# Minibinder substitutions against a RusA-like resolvase

Target, RusA-like resolvase: MIVMQKFVVPGEPVSKARHRVGRRNGRIVTYSDPKMVAAEKAVAAAYRKAAVPGPPLDVPVMLLARFYCETRRRKDLDNLLKLVSDALNGVAYVDDAQVEKIAAEVHRGDPNPRSEVWVIPLADPEPNAEEAAAA

Starting binder: QIAIIRRDFGDGILVLVLAKKDGKFYARVVSKSEAAAILKRGSVNLKEYKFLTDPDDVSLVKTIFNDRGKVMKLESRLRELMDRLANQ

Structure prediction before any mutation:
């Protein structure tokens, strides 16, 4: 059985920078960006609202994404993907190491900013058994 | 073999379920709750499904079963099929 799930995250796609460093009161700190935290929650919420109920996938998966940015400013596609992939960890799949194939596009200057995402299992329990069993 | 493709265009939660049996292809649009039941049960009653005979529809669904990564490129065609099935 193959389950292919698409969901849509409304709003301007958000990038995840891995090593964020800043200063507070004259010291160097690593901190969570509230915008990134909110964006990850929005991805997970959009998935849960849209997804057919079930446990997180525990097989290899493919992640497909189209990012529609209203800004024409350059956002790195890999950082956009990182936010989505991290947000789905423990949600769509058990571990993001399961993401073995990725394809993505970014579109700029779109009046309807959003992220369109597919989560697709790369394996099923018996991919050809149903065809053979019918004989 | 059952493929479940979900439509999410902000207007509701409808699920396109694709089935293959004996070289024949079938489709049905179902609710999210029925899709969940199908996943738990692992089977469908094909008598409730539309038997696909239009060559373009057969080619589309055959491609999805053979190459899952094409689903994003073929989304417009899947949406059109889903809309036709939902509006019967």

All structures and binding outcomes here are computed predictions, and none has been checked by experiment.

## Helix 3 and the end of strand 1

Introducing R68P into the binder is predicted to leave its affinity about the same. In helix 3, R68 lies against target I2, M4 and I120, hydrogen-bonds to the P121 backbone and forms a salt bridge with D124. Proline keeps only the M4 contact, which suggests that the others are dispensable here. The starting design remains the parent, the design on which the next step builds.

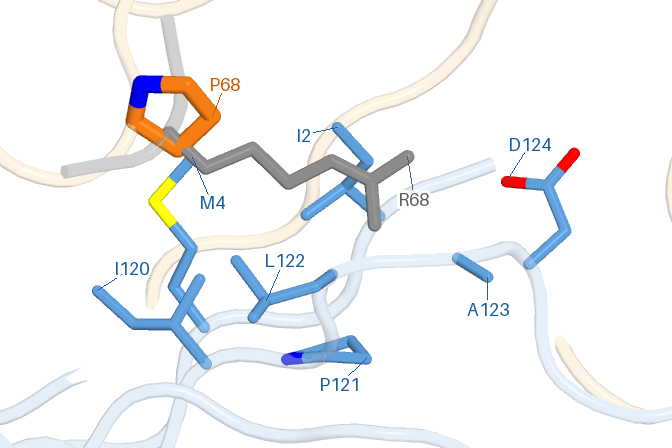
R68P beside target I2, M4, I120, P121 and D124, with the old side chain gray, the new one orange and target residues blue. Only one of the repeated predictions is pictured each time, with dashes for its possible hydrogen bonds; the text goes by what most predictions agree on, which may be fewer bonds.

For D8N, the prediction is no real change in binding. The strand 1 aspartate only grazes target V8, and asparagine makes no lasting contact, so there seems little to lose. The parent keeps D8.

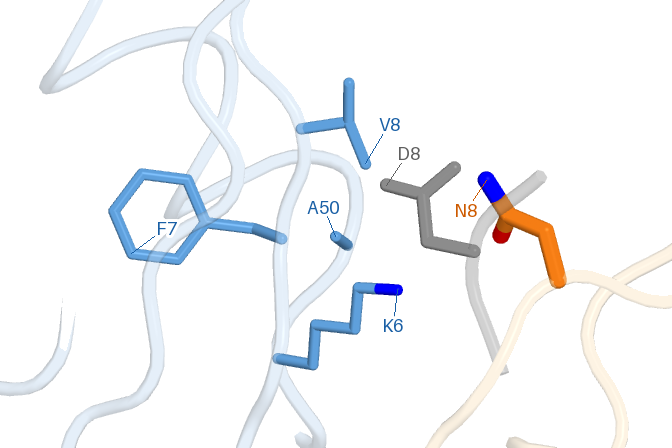
D8N near target K6, F7, V8 and A50.

## Loop residue 9 and helix 1

The effect of F9Y on computed binding, judged against the parent, is neutral. Neither ring holds a contact with the target from this loop, and the substitution is dropped.

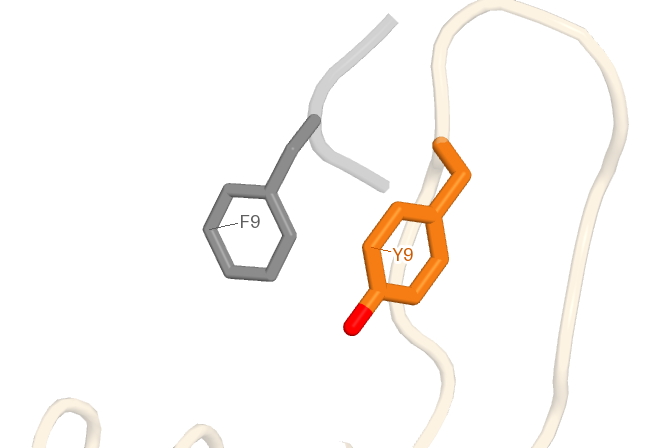
F9Y, with the old binder laid onto the new pose and no target residue close enough to draw.

With I38L, modelled target engagement is comparable to the parent's. In helix 1, isoleucine brushes target M1 and leucine settles against it more fully. The closer fit brings no clear benefit, so I38 stays.

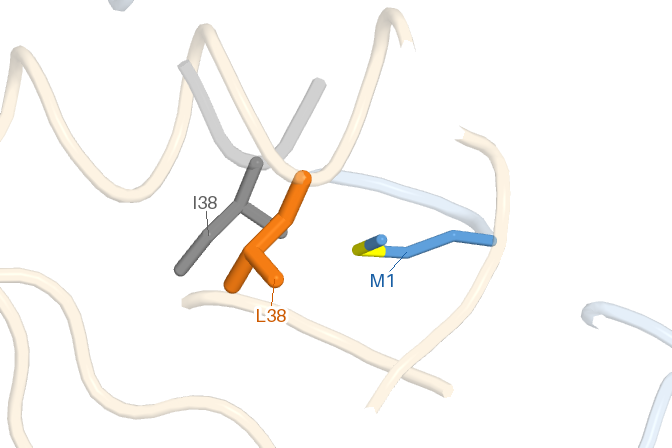
I38L next to target M1.

## Strand 1 and the flanking helices

Introducing R6W+E75R sharply lowers predicted affinity. Binder R6 pairs its backbone with target M4 and also contacts A50, while binder E75 forms a salt bridge with target K6. The variant cannot be placed reliably and is discarded. A bulky tryptophan and a positive charge facing lysine are both plausible causes, but this step cannot separate them.

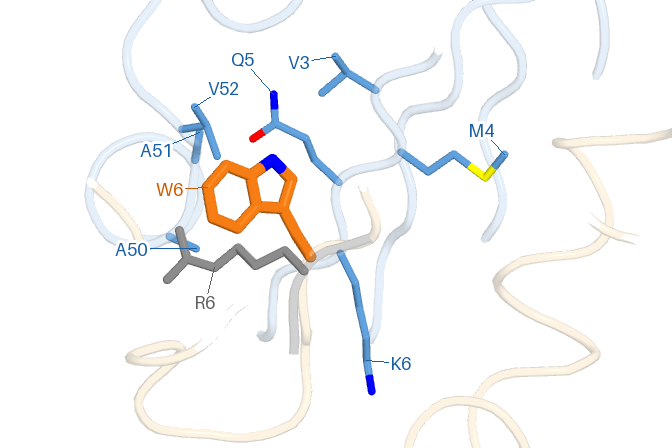
R6W near target M4, K6 and A50, with the variant laid onto the parent's pose.

For A35F+R68Y, the prediction is much weaker binding. In the parent, the small A35 sits against target V52 and R68 reaches across target I2, M4 and I120. Aromatic rings may crowd either site, although the variant has no trustworthy pose to show it. Neither substitution is kept.

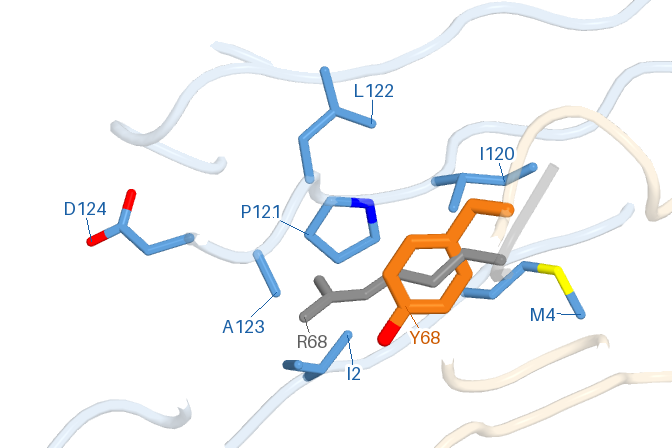
R68Y near target I2, M4, I120 and D124.

The effect of L39I+V71T on predicted binding is a reduction. Binder L39 touches target M1, V3 and V52, and binder V71 touches target M4 and W118. Branching nearer the backbone at 39, or a hydroxyl at 71, could disturb these hydrophobic patches, but the variant's placement is uncertain. The parent stands.

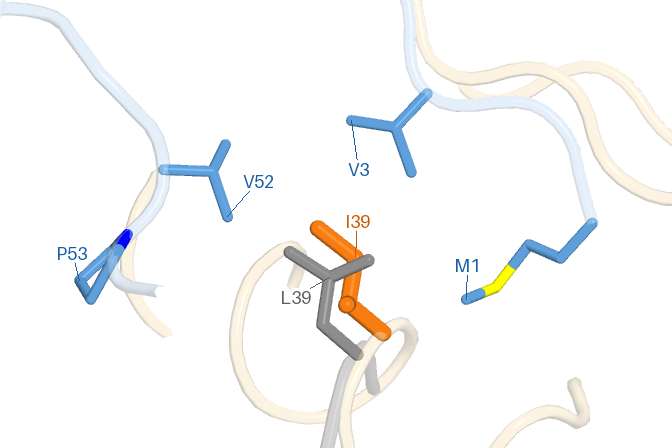
L39I near target M1, V3, V52 and P53.

## Loop residue 22 and the paired strands

With D22E, computed engagement stays close to the parent's. The pose shifts, but neither acidic side chain makes a persistent target contact, and D22 is retained.

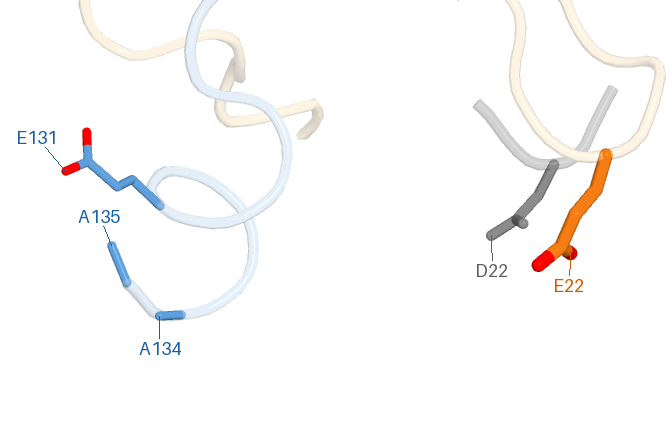
D22E with target E131, A134 and A135.

Introducing R7I greatly raises predicted affinity. Arginine at this strand 1 position has no stable target contact, whereas isoleucine rests on target K6 and W118. The pose shifts: binder R6 and D8 gain backbone hydrogen bonds with the backbone of target K6, and binder I4 meets target M1. Binder R79 no longer sits near the like charge of target K6, and binder M72 loses target A65.

Isoleucine favors strand geometry and can cover both an indole ring and the hydrocarbon stem of a lysine, which may explain the longer strand pairing. R7I is carried forward in the new parent.

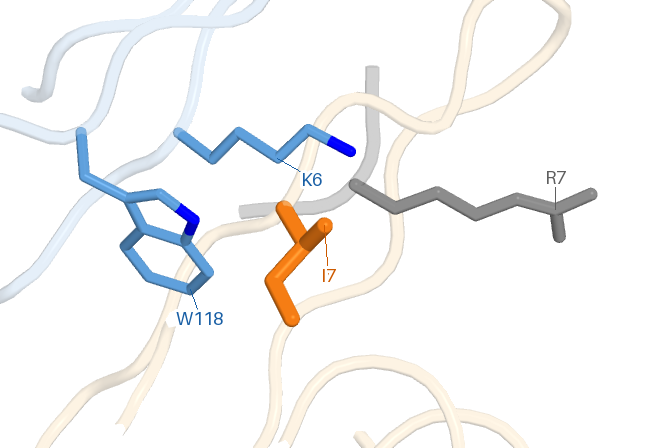
R7I beside target K6 and W118.

## Around target M1, M4 and W118

For I5V+I64D, the prediction is a large loss of binding. Binder I5 spans target M4 and W118, but the shorter valine reaches only W118. Binder residue 64 skims target M4 in either form, and binder E75 loses a hydrogen bond to target W118. Reduced cover of the methionine, or a charge placed beside it, could be responsible. The pair is rejected.

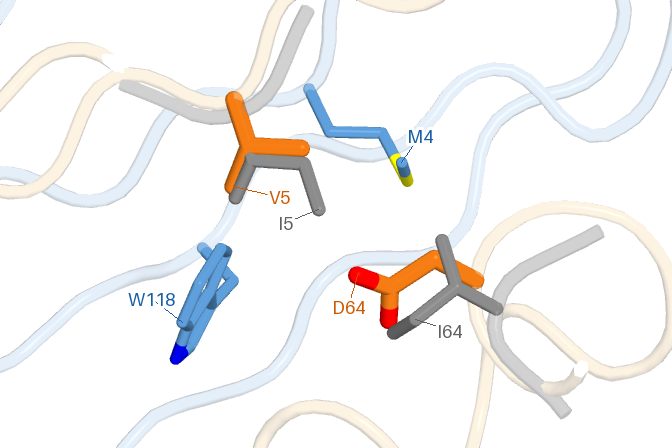
I5V+I64D near target M4 and W118.

Judged against the parent, A3G+E75Q reduces modelled binding. Binder residue 3 remains in marginal contact with target I2. Q75 still lies against target K6 and W118, but trades the K6 salt bridge for a hydrogen bond and loses the hydrogen bond to W118. The missing charge may matter, as may the flexibility of glycine in a strand. Neither is adopted.

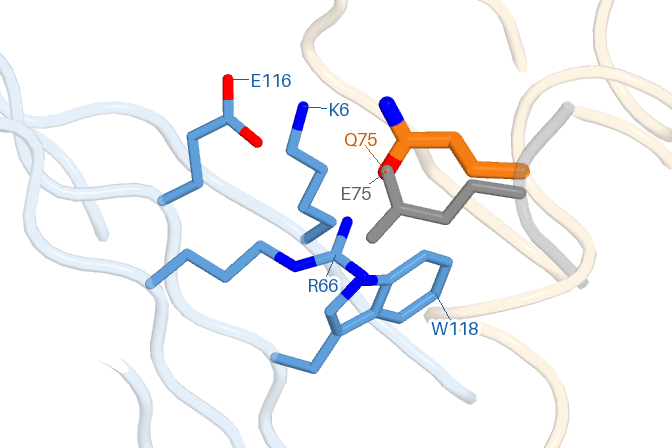
E75Q among target K6, R66, E116 and W118.

With L39F+R68Q, predicted engagement is about level with the parent's. F39 keeps target M1 and exchanges V52 for V3 and P127. Q68 keeps target I2 and M4 but gives up I120 and P121. Elsewhere, gains such as binder F65 on target I2 may offset losses such as binder I38 on target M1. The parent is unchanged.

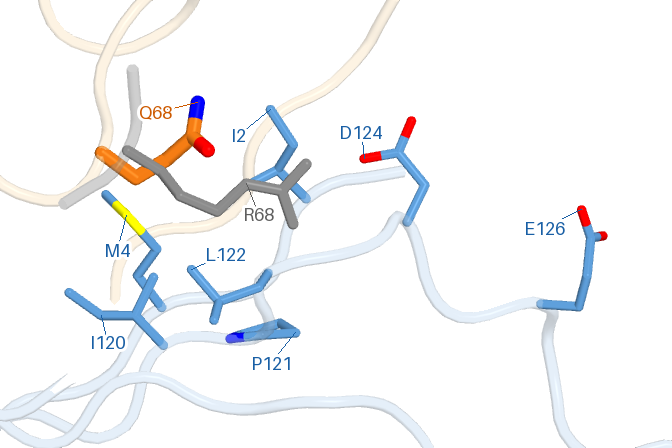
R68Q near target I2, M4, I120 and P121.

Introducing I2V+I38W lowers expected affinity. Binder V2 preserves both the contact with target M1 and the backbone pairing with target I2. W38, despite its size, hardly meets the target M1 that I38 rests on. Binder M72 gains target A65, and binder E75 loses its hydrogen bond to target W118. A poorly fitting tryptophan is one possible cause, though it is not tested alone. Both isoleucines stay.

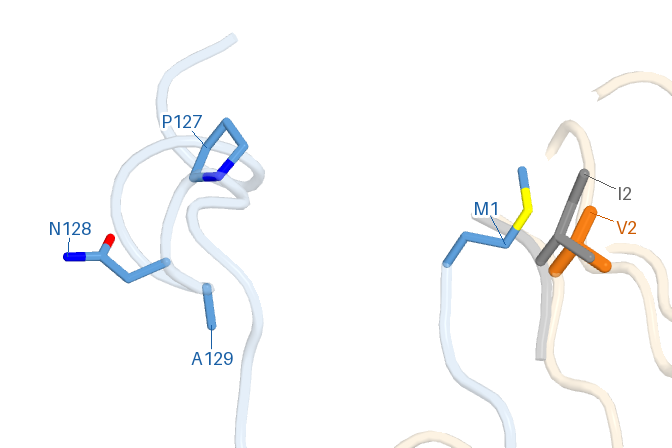
I2V near target M1, P127, N128 and A129.

## Helix 3 and target K6

For R68E+E75Q, the prediction is weaker binding. E68 retains only target M4, and Q75 again lacks the salt bridge to target K6. Binder I13 gains target A50 while binder V71 loses target I120. Proline shed similar contacts at 68 without a clear cost, so suspicion falls on Q75 or on the new negative charge at 68. The pair is dropped.

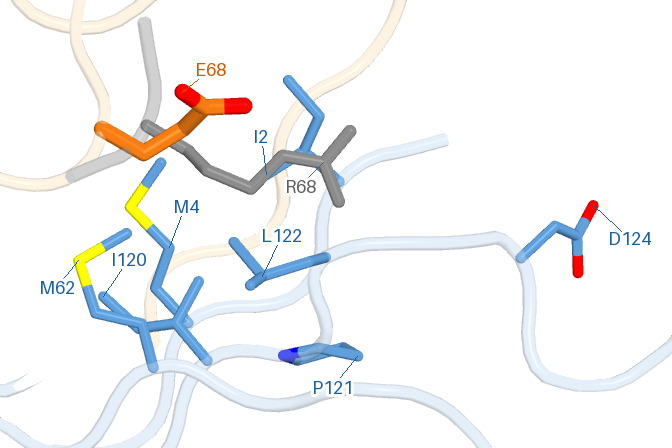
R68E near target I2, M4, I120 and D124.

The effect of F65L+E75N on computed binding is a reduction. Binder residue 65 has no regular target contact before or after. N75 hydrogen-bonds to target K6 but loses the salt bridge and the packing against K6 and W118, and binder V71 leaves target I120. The shorter, neutral residue at 75 is the likelier cause, though not an isolated one. The parent stands.

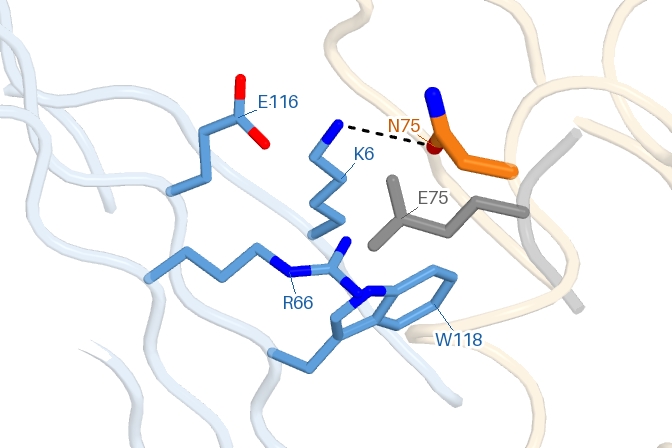
E75N among target K6, R66, E116 and W118.

With E75V, modelled engagement falls below the parent's. Valine still touches target W118 but cannot hydrogen-bond to it, and all contact with target K6 disappears. This single substitution suggests that glutamate's interactions outweigh any repulsion from nearby target E116. E75 is kept.

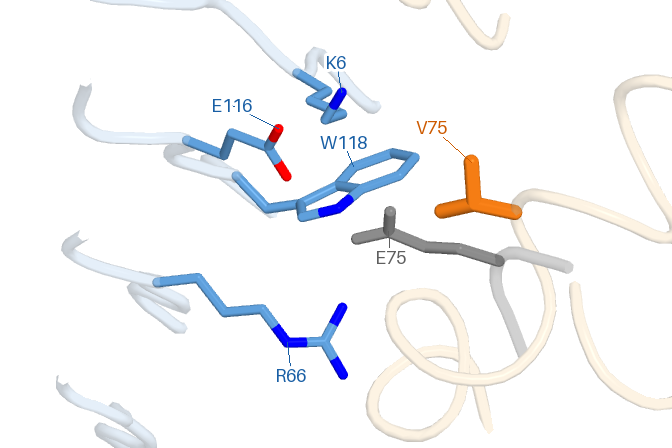
E75V among target K6, R66, E116 and W118.

## Around target A50 and K6

Introducing R6A+T63S raises predicted affinity by a large margin. A6 keeps the backbone pairing with target M4 and K6 but gives up arginine's contacts with target A50. Binder I13 now lies against A50, and binder K32 hydrogen-bonds to the backbone of target A51. In helix 2, binder residue 63 makes no sustained target contact in either form.

Removing the long arginine may let neighboring residues settle onto this part of the target, but an indirect contribution from S63 cannot be excluded. Both substitutions join R7I in the new parent.

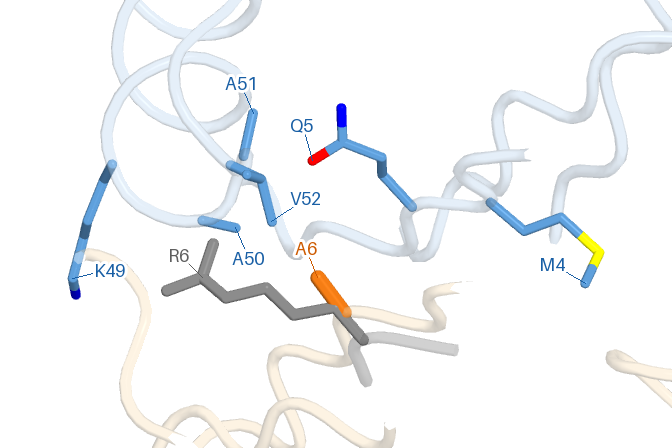
R6A near target M4, Q5, A50 and A51.

For E75Y, the prediction is reduced binding. Tyrosine maintains packing against target K6 and W118 but cannot form the salt bridge, and binder D8 moves from target V8 to A50. As with valine, packing alone appears not to replace the negative charge. The parent keeps E75.

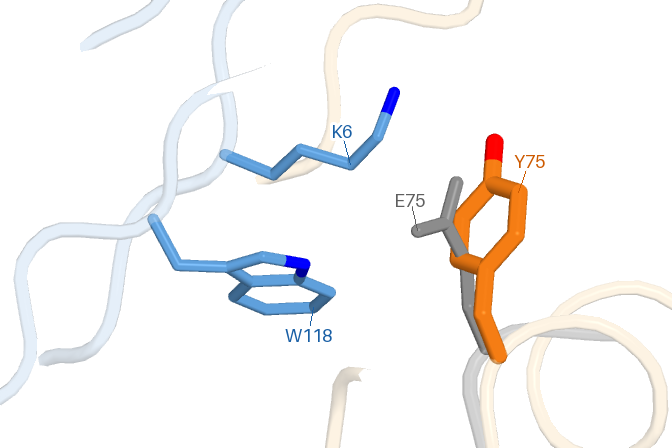
E75Y beside target K6 and W118.

## The whole interface

The best design carries R6A+R7I+T63S. It is predicted to bind far better than the starting binder, and its interface is modelled with confidence.

Final binder: QIAIIAIDFGDGILVLVLAKKDGKFYARVVSKSEAAAILKRGSVNLKEYKFLTDPDDVSLVKSIFNDRGKVMKLESRLRELMDRLANQ

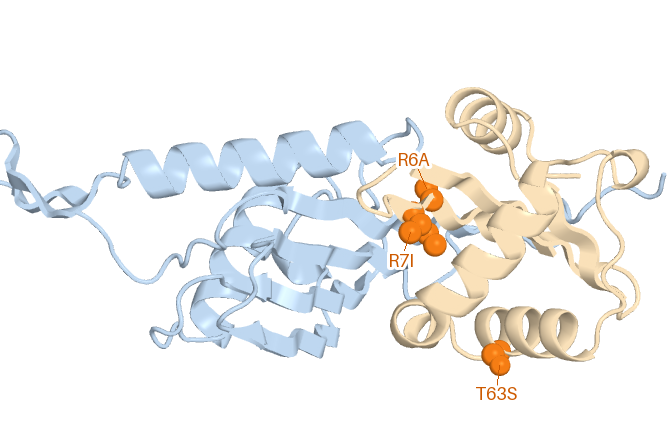
The final complex, with the target pale blue, the binder pale orange and the side chains changed by R6A+R7I+T63S as orange spheres.

The predictions favor a binder whose first strand pairs with the target backbone from I2 to K6, using binder positions 2, 4, 6 and 8. Between these, hydrophobic I5 and I7 cover target M4, K6 and W118, and isoleucine at 7 is the only gain traced to a single substitution. Alanine is enough at 6, at least alongside S63.

The helices flank this strand. On one side, a small A35 and hydrophobic I38 and L39 meet the target's M1, V3 and V52 patch, while binder K32 reaches the target backbone at K49 and A51. On the other, binder V71 and M72 add nonpolar cover to target W118, and position 75 favors glutamate opposite target K6. Binder position 68 is more tolerant than its contacts suggest, and conservative substitutions at loop positions 9 and 22 make little difference.

The predictions argue most consistently against replacing E75. With less certainty, because these substitutions come in pairs, they also disfavor large rings at 6, 35 and 38, glycine at 3, a shorter side chain at 5, and polar or charged groups at 64 and 71, beside target M4.